# Reading a minibinder interface against a DUF1543 protein

A tyrosine in a loop is the landmark of this site on the target, a DUF1543 domain-containing protein from Acetobacteraceae. The site also takes in acidic strand residues and a helical stretch that mixes positive and hydrophobic side chains.

Target sequence: MKLYVFYLGGSAPGANIEVHDVQFAVARKPEDAYPSLISRWFGTRQSLHIDAYGCITWADGYAVTLSPERPISDRKLYFINMGGYLKGALREEHEFTFLVAATEQDAKARARKSLLVEYQHQHRDNLMEVDECLPLEQIDGLYIHLVPQENGQPVRAEWQGYRRL

Starting minibinder, 89 residues: MTDEEWVEQLLQEAVRVSAERYRAIKAAAGGGASEDEMMAKLSEVLFGVYDVAKPIVREQFAGRSERAIKYLLSYIFREFLKRLFQALS

This is the structural model for those sequences.
Amino acid sequence: MKLYVFYLGGSAPGANIEVHDVQFAVARKPEDAYPSLISRWFGTRQSLHIDAYGCITWADGYAVTLSPERPISDRKLYFINMGGYLKGALREEHEFTFLVAATEQDAKARARKSLLVEYQHQHRDNLMEVDECLPLEQIDGLYIHLVPQENGQPVRAEWQGYRRL
Amino acid sequence: MTDEEWVEQLLQEAVRVSAERYRAIKAAAGGGASEDEMMAKLSEVLFGVYDVAKPIVREQFAGRSERAIKYLLSYIFREFLKRLFQALS
């Protein structure tokens, strides 16, 4: 069983442009997640497609594993959604990442500091704020367990494309 | 007062408070804190002030749509950071 992250796209009622969302699923292979992605999609059913997916096996100094047993640790995996507008732009820009923290407040503070460091070092006109910190505790009946592991690979797209569901 | 003048006053006060707080923290540290420690303190001051400002802006412009308020807050945040870093340089 693997923890997948999916970048979804499609149409929604009243929208003039494509909409997107990030969804999580636990499955042995990506295709096994399709029923749950379909059931959670908020847009028009026939428009739903996958743009990319990847497997989350490590984040922020921790190996990510799955178990039917609830973890003892108070540390959680957080999905961090960040957003902002470039000067003069009509469209909001979004970025996301994953952090491990004991509380949402700590995750948010760490993400905000990182954004400020990036802003200062890169002299960016694009400034971002933390919009959401979503704890990922239980997905499709399995709990996320976090095991200290100094080195690892943060999630990357193992597939990018267009796959209508 | 116009909405633009109101926003300008908010920005001036946010920058003034943030700069005063950070300069006091920096003076108290006396050069003994690492760059990483000082960045964490700056982040705490800056976002602490912004977190206070957000509900004030939302109340002042409560008649506007959520999208309009989000755009205004994005503008305020961008200007706040720019002016604060200029004031601290």

The binder's second helix lies against target Arg112, Lys113 and Leu116, while its third meets target Tyr85, Tyr119 and Leu127. Every structure and binding effect described here is computed, not measured. Each candidate is made from the best design so far, called the template, and compared with it.

## Ser43Gln and Tyr50Leu

How do Ser43Gln and Tyr50Leu affect the binder's recognition of the target?

Result: Predicted recognition suffers.

In the template's second helix, Ser43 rests against target Lys113, and Tyr50 only grazes target Glu129. The candidate has no reliable pose, so its contacts are unknown. Glutamine may be too long for the serine's place, but either change could be responsible.

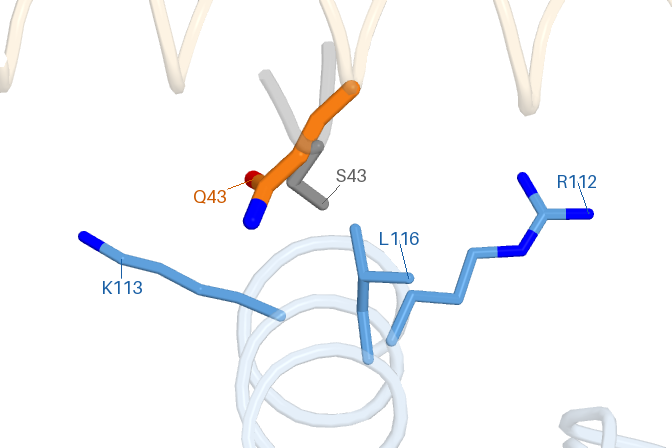
Ser43Gln beside target Arg112, Lys113 and Leu116, with the old side chain in gray, the new one in orange and target residues in blue. Each close-up shows one of several predicted models, with close polar atoms joined by dashes; the text follows the consensus of the predictions, so the two can differ.

## Ser43Ala and Phe47Trp

Do Ser43Ala and Phe47Trp strengthen the binder's hold?

Result: No, modelled binding gets weaker.

Binder Phe47, a turn along from Ser43, lies against target Arg112 and Glu129. Tryptophan enlarges that ring, while alanine removes the hydroxyl beside target Lys113. No dependable arrangement emerges, and the effects cannot be separated.

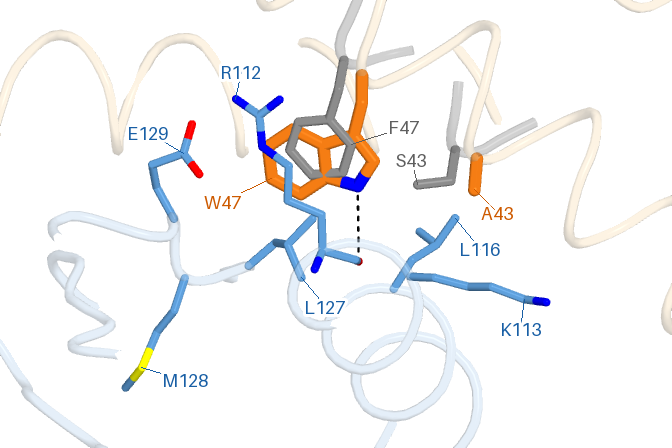
Phe47Trp and Ser43Ala with target Arg112, Lys113, Leu116 and Glu129.

## Phe47Tyr and Arg78Phe

In which direction do Phe47Tyr and Arg78Phe push binding?

Result: Downward, in the prediction.

Tyrosine adds a hydroxyl to the ring beside target Arg112 and Glu129. In the binder's third helix, Arg78 leans on target Lys87, and phenylalanine may suit that polar loop less well. With the candidate's placement uncertain, neither change can be singled out.

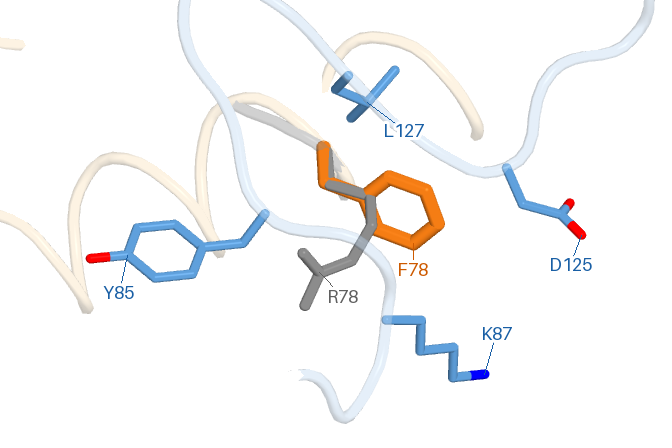
Arg78Phe with target Tyr85, Lys87, Asp125 and Leu127.

## Phe47Ile

What does Phe47Ile alone do to recognition?

Result: Computed recognition suffers badly.

The binder loses its ring against target Arg112 and Glu129, and no longer settles into a clear position. Isoleucine is also hydrophobic, so greasiness seems insufficient. A flat aromatic face probably fits along an arginine better than a shorter, branched side chain does.

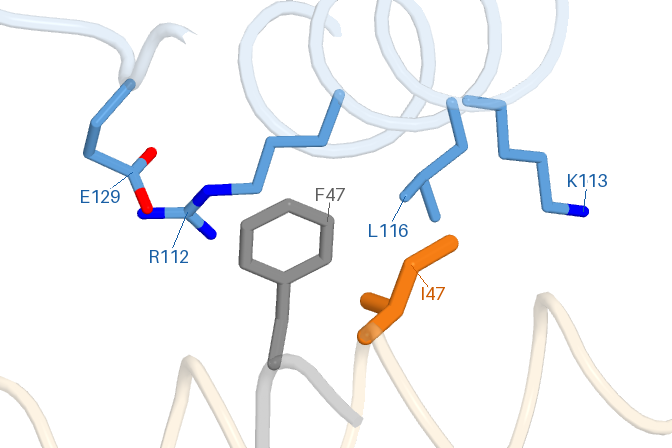
Phe47Ile with target Arg112, Lys113, Leu116 and Glu129.

## Phe47Glu

Does Phe47Glu tighten the binder's grip?

Result: No, predicted binding gets far weaker.

Glutamate could in principle pair with target Arg112, but no trustworthy structure supports this. It gives up the ring's broad surface and would put negative charge near target Glu129, both plausible costs.

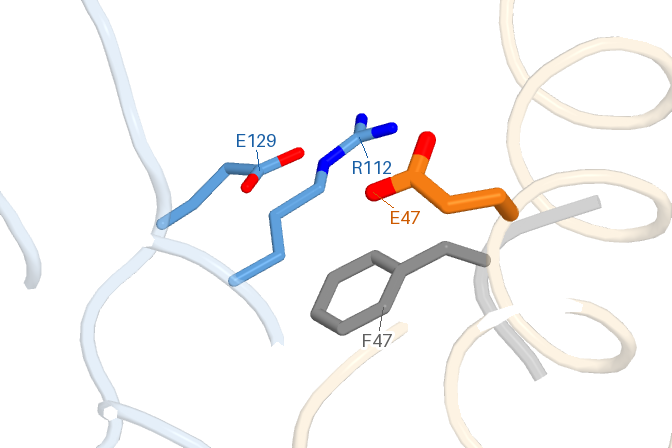
Phe47Glu laid onto the template's pose, with target Arg112 and Glu129.

## Phe47Lys

Which way does Phe47Lys move binding?

Result: Sharply downward, as modelled.

Lysine might attract target Glu129 but repel target Arg112, and the pose is again unresolved. Since both charges and isoleucine fare poorly, the missing ring is the simplest shared explanation.

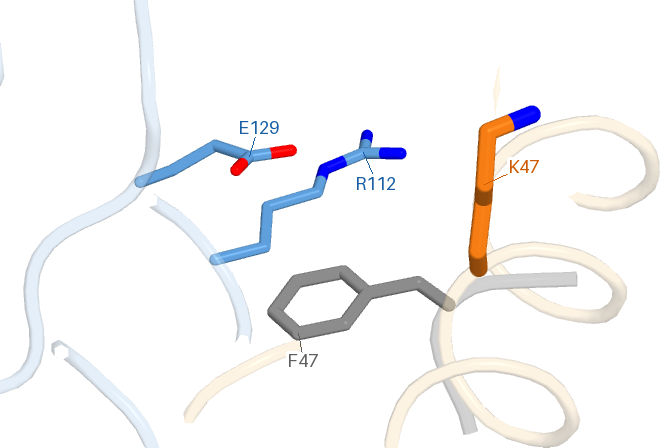
Phe47Lys overlaid on the template's pose, with target Arg112 and Glu129.

## Phe77Asp

How does recognition respond to Phe77Asp?

Result: It is predicted to suffer greatly.

Phe77, in the binder's third helix, sits against target Leu127. Aspartate offers that leucine little nonpolar surface and may be repelled by target Glu129. This remains an inference, because the candidate cannot be placed reliably.

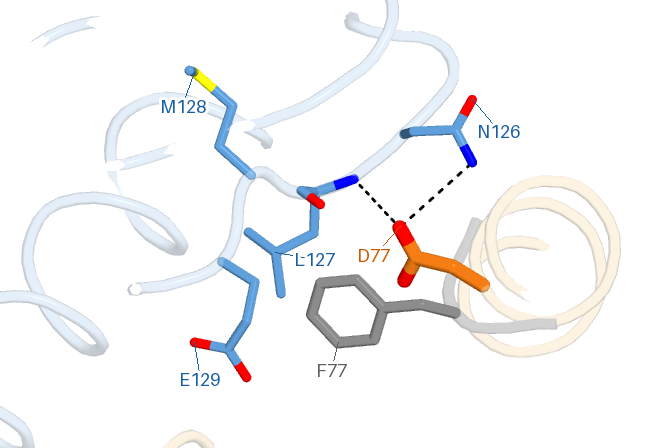
Phe77Asp with target Asn126, Leu127, Met128 and Glu129.

## Asp51Lys

Does Asp51Lys strengthen the hold on the target?

Result: No, computed binding is much weaker.

Asp51, in the binder's second helix, forms a salt bridge with target Arg112 while sitting near the like-charged target Glu129. Reversing its charge leaves no convincing pose. The attraction to the arginine apparently matters more than relief from the glutamate.

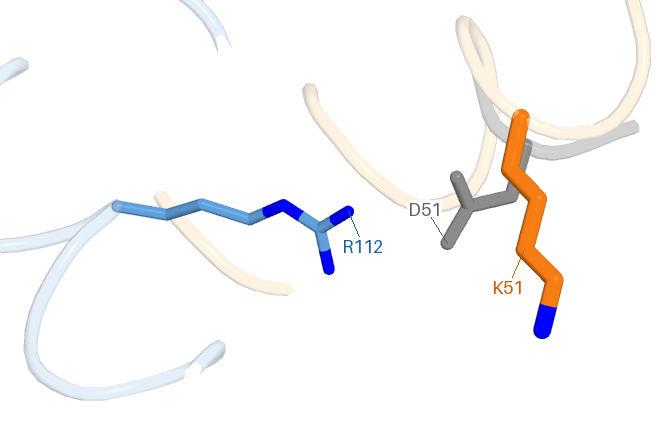
Asp51Lys with target Arg112.

## Ala40Ser

In which direction does Ala40Ser push binding?

Result: Upward, according to the prediction.

Ala40, in the binder's second helix, touches target Lys113. Serine keeps that contact and adds a hydrogen bond to the same lysine, probably helping because its hydroxyl brings a polar partner with little extra bulk. This candidate replaces the starting design as the template.

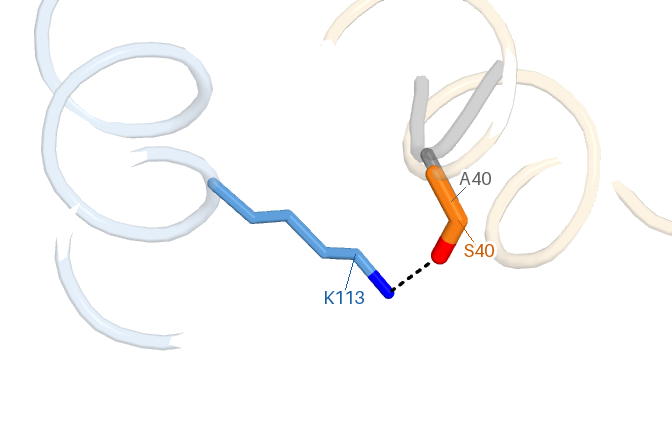
Ala40Ser with target Lys113.

## Phe47Lys and Lys70His

What effect do Phe47Lys and Lys70His have on recognition?

Result: Modelled recognition suffers severely.

The template's Phe47 lies on target Arg112, whereas its Lys70, in the third helix, merely brushes target Tyr85 and Glu92. The new contacts are uncertain. Phe47Lys is already very costly alone, so this candidate says little about histidine.

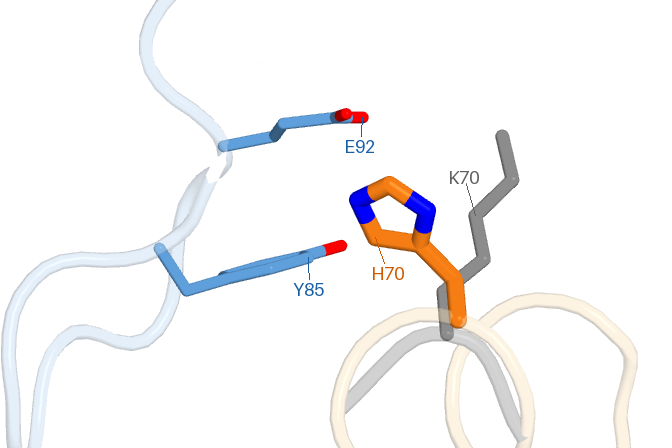
Lys70His laid onto the template's pose, with target Tyr85 and Glu92.

## Ser43Asn and Lys70Met

Do Ser43Asn and Lys70Met give a firmer hold?

Result: No, expected binding gets far weaker.

Asparagine adds bulk against target Lys113, and methionine removes a positive charge near target Glu92. No clear pose shows which matters. Each replacement of binder Ser43 accompanies a decline, hinting that a small hydroxyl suits it, though none is tested alone.

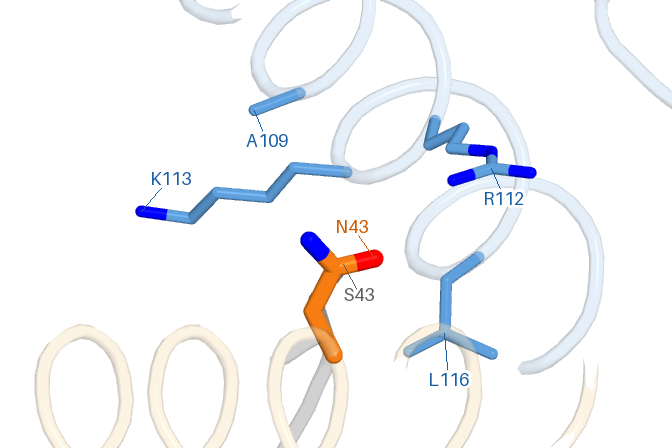
Ser43Asn with target Ala109, Arg112, Lys113 and Leu116.

## Lys70Arg and Phe77Arg

Where do Lys70Arg and Phe77Arg take binding?

Result: Upward, as computed.

Where lysine made only glancing contact, binder Arg70 forms salt bridges with target Glu92 and Asp131. Binder Phe77 lay against target Leu127 and Glu129; Arg77 stays against the glutamate and hydrogen-bonds to the leucine's backbone. Arginine's reach and broad charged tip plausibly suit this acidic region.

Elsewhere, binder Phe47 gains contact with target Leu127, and binder Lys54 loses its salt bridge to target Glu129. The gain belongs to the pair of changes, and both join Ser40 in the template.

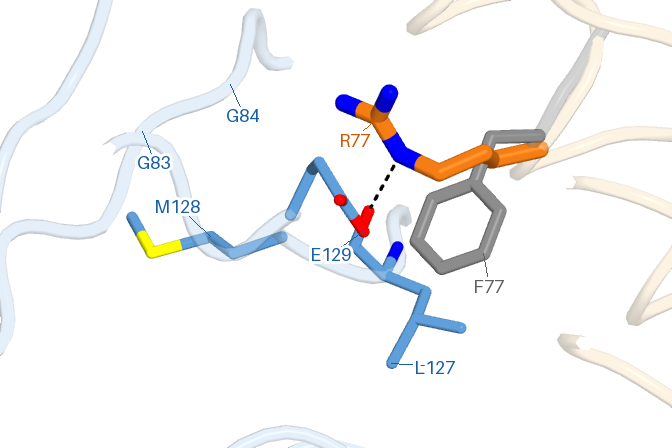
Phe77Arg with target Gly83, Gly84, Leu127, Met128 and Glu129.

## Tyr71Phe and Arg77Val

How well does the binder recognise the target with Tyr71Phe and Arg77Val?

Result: Far less well, in the prediction.

In the binder's third helix, position 71 keeps its contact with target Tyr85 despite losing its hydroxyl. Binder Val77, however, hardly reaches target Leu127, and the backbone hydrogen bond disappears. The contacts point toward valine as the cause, without clearing Tyr71Phe.

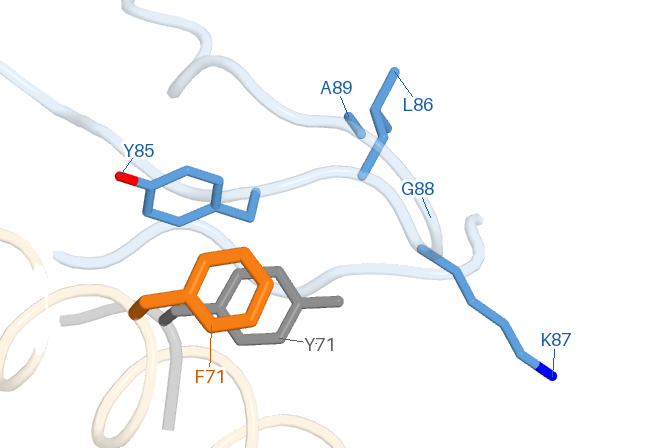
Tyr71Phe beside the target loop from Tyr85 to Ala89.

## Leu81Ala

Does Leu81Ala strengthen the binder's hold?

Result: Yes, it strengthens predicted binding.

Leu81, in the binder's third helix, touches target Leu116, Tyr119 and Leu127; alanine retains only the tyrosine. Binder Leu42 also loses contact with target Leu116. In exchange, binder Ser43 hydrogen-bonds to the backbone of target Lys113, and binder Lys54 regains its salt bridge with target Glu129.

The smaller side chain may let the helices settle differently, improving polar contacts some distance away. Ala81 is carried into the template.

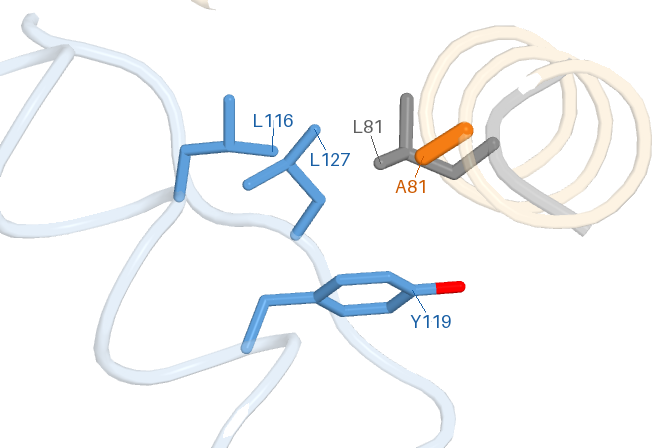
Leu81Ala with target Leu116, Tyr119 and Leu127.

## Arg77Phe

In which direction does Arg77Phe push binding?

Result: Steeply downward, as modelled.

The restored ring lies against target Leu127, Met128 and Glu129, and binder Leu42, Leu46 and Phe47 gain packing too. Yet the hydrogen bond to the backbone of target Leu127 goes, as do those from binder Ser43 and Ser74 to the backbones of target Lys113 and Tyr85. Binder Arg70 also loses its bridge to target Asp131.

This single change shows the value of Arg77 in this template, which keeps it. It seems to support a polar network that extra packing cannot replace.

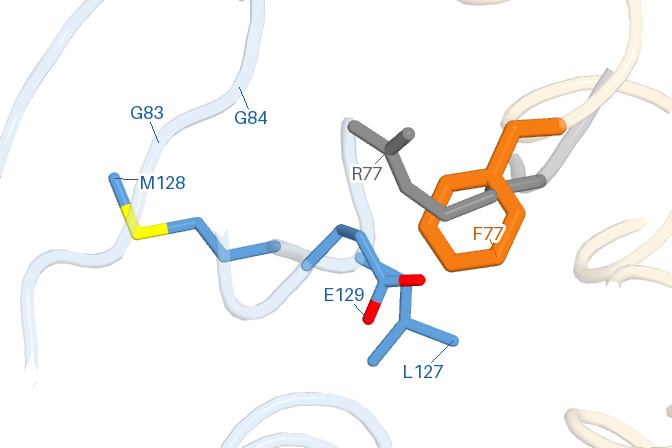
Arg77Phe with target Gly83, Gly84, Leu127, Met128 and Glu129.

## Ala68Ser

What does Ala68Ser do to recognition?

Result: Predicted recognition looks essentially the same.

Neither alanine nor serine at this position in the binder's third helix makes lasting contact with the target, so the added hydroxyl presumably has no partner there. The template keeps Ala68.

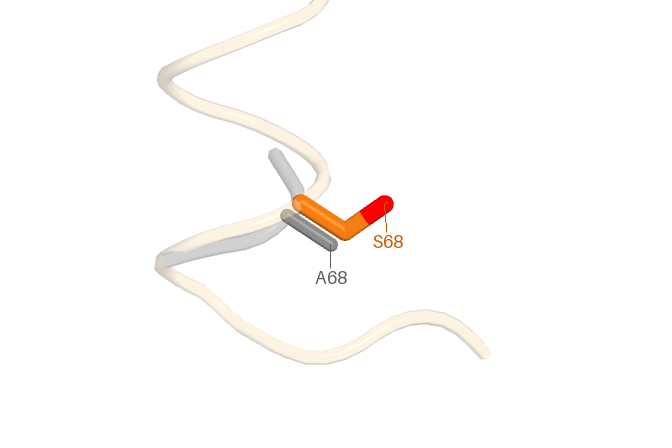
Ala68Ser, with no target residue close enough to be drawn.

## The resulting design

The best design overall is the Leu81Ala candidate, which also carries Ala40Ser, Lys70Arg and Phe77Arg. Its predicted binding is far better than that of the start, and its interface is modelled with confidence.

Final sequence: MTDEEWVEQLLQEAVRVSAERYRAIKAAAGGGASEDEMMSKLSEVLFGVYDVAKPIVREQFAGRSERAIRYLLSYIRREFAKRLFQALS

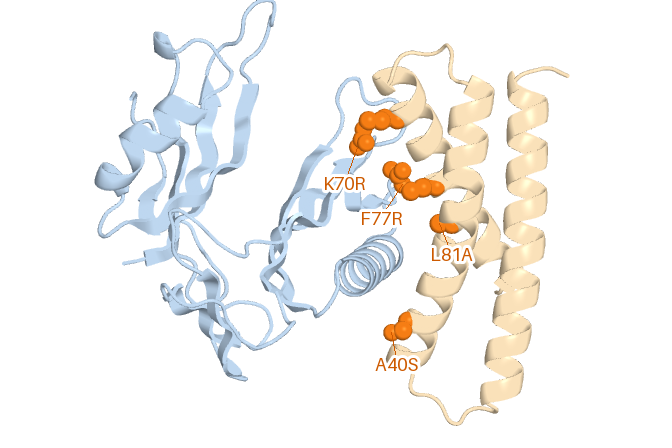
The whole final complex, with the target in pale blue, the binder in pale orange and side chains that differ from the start as orange spheres.

## What this target wants from a binder

Along the binder's second helix, the predictions favor small hydrogen-bonding side chains facing target Lys113: serine at 40 and, less certainly, at 43. They favor phenylalanine at 47 and aspartate at 51, which meet target Arg112 with a flat ring and an opposite charge.

Along the third helix, they favor arginine at 77, reaching the backbone of target Leu127, and the small alanine at 81, beside target Tyr119. Arginine at 70 complements target Glu92 and Asp131, although its own contribution is never isolated.

Other contacts complete the modelled interface without being tested singly. Binder Asp36 pairs with target Lys113, binder Met39 and Phe85 cover the hydrophobic patch around target Leu116, and binder Tyr71, Ser74 and Arg78 engage target Tyr85.

The predictions argue against isoleucine or a charge at binder position 47, lysine at 51, and trading Arg77 for an acidic or purely hydrophobic residue. Larger side chains at 43 also look risky. At 77 and 81, the favored residues are those that go with better polar contacts across the interface, even at the price of some hydrophobic packing.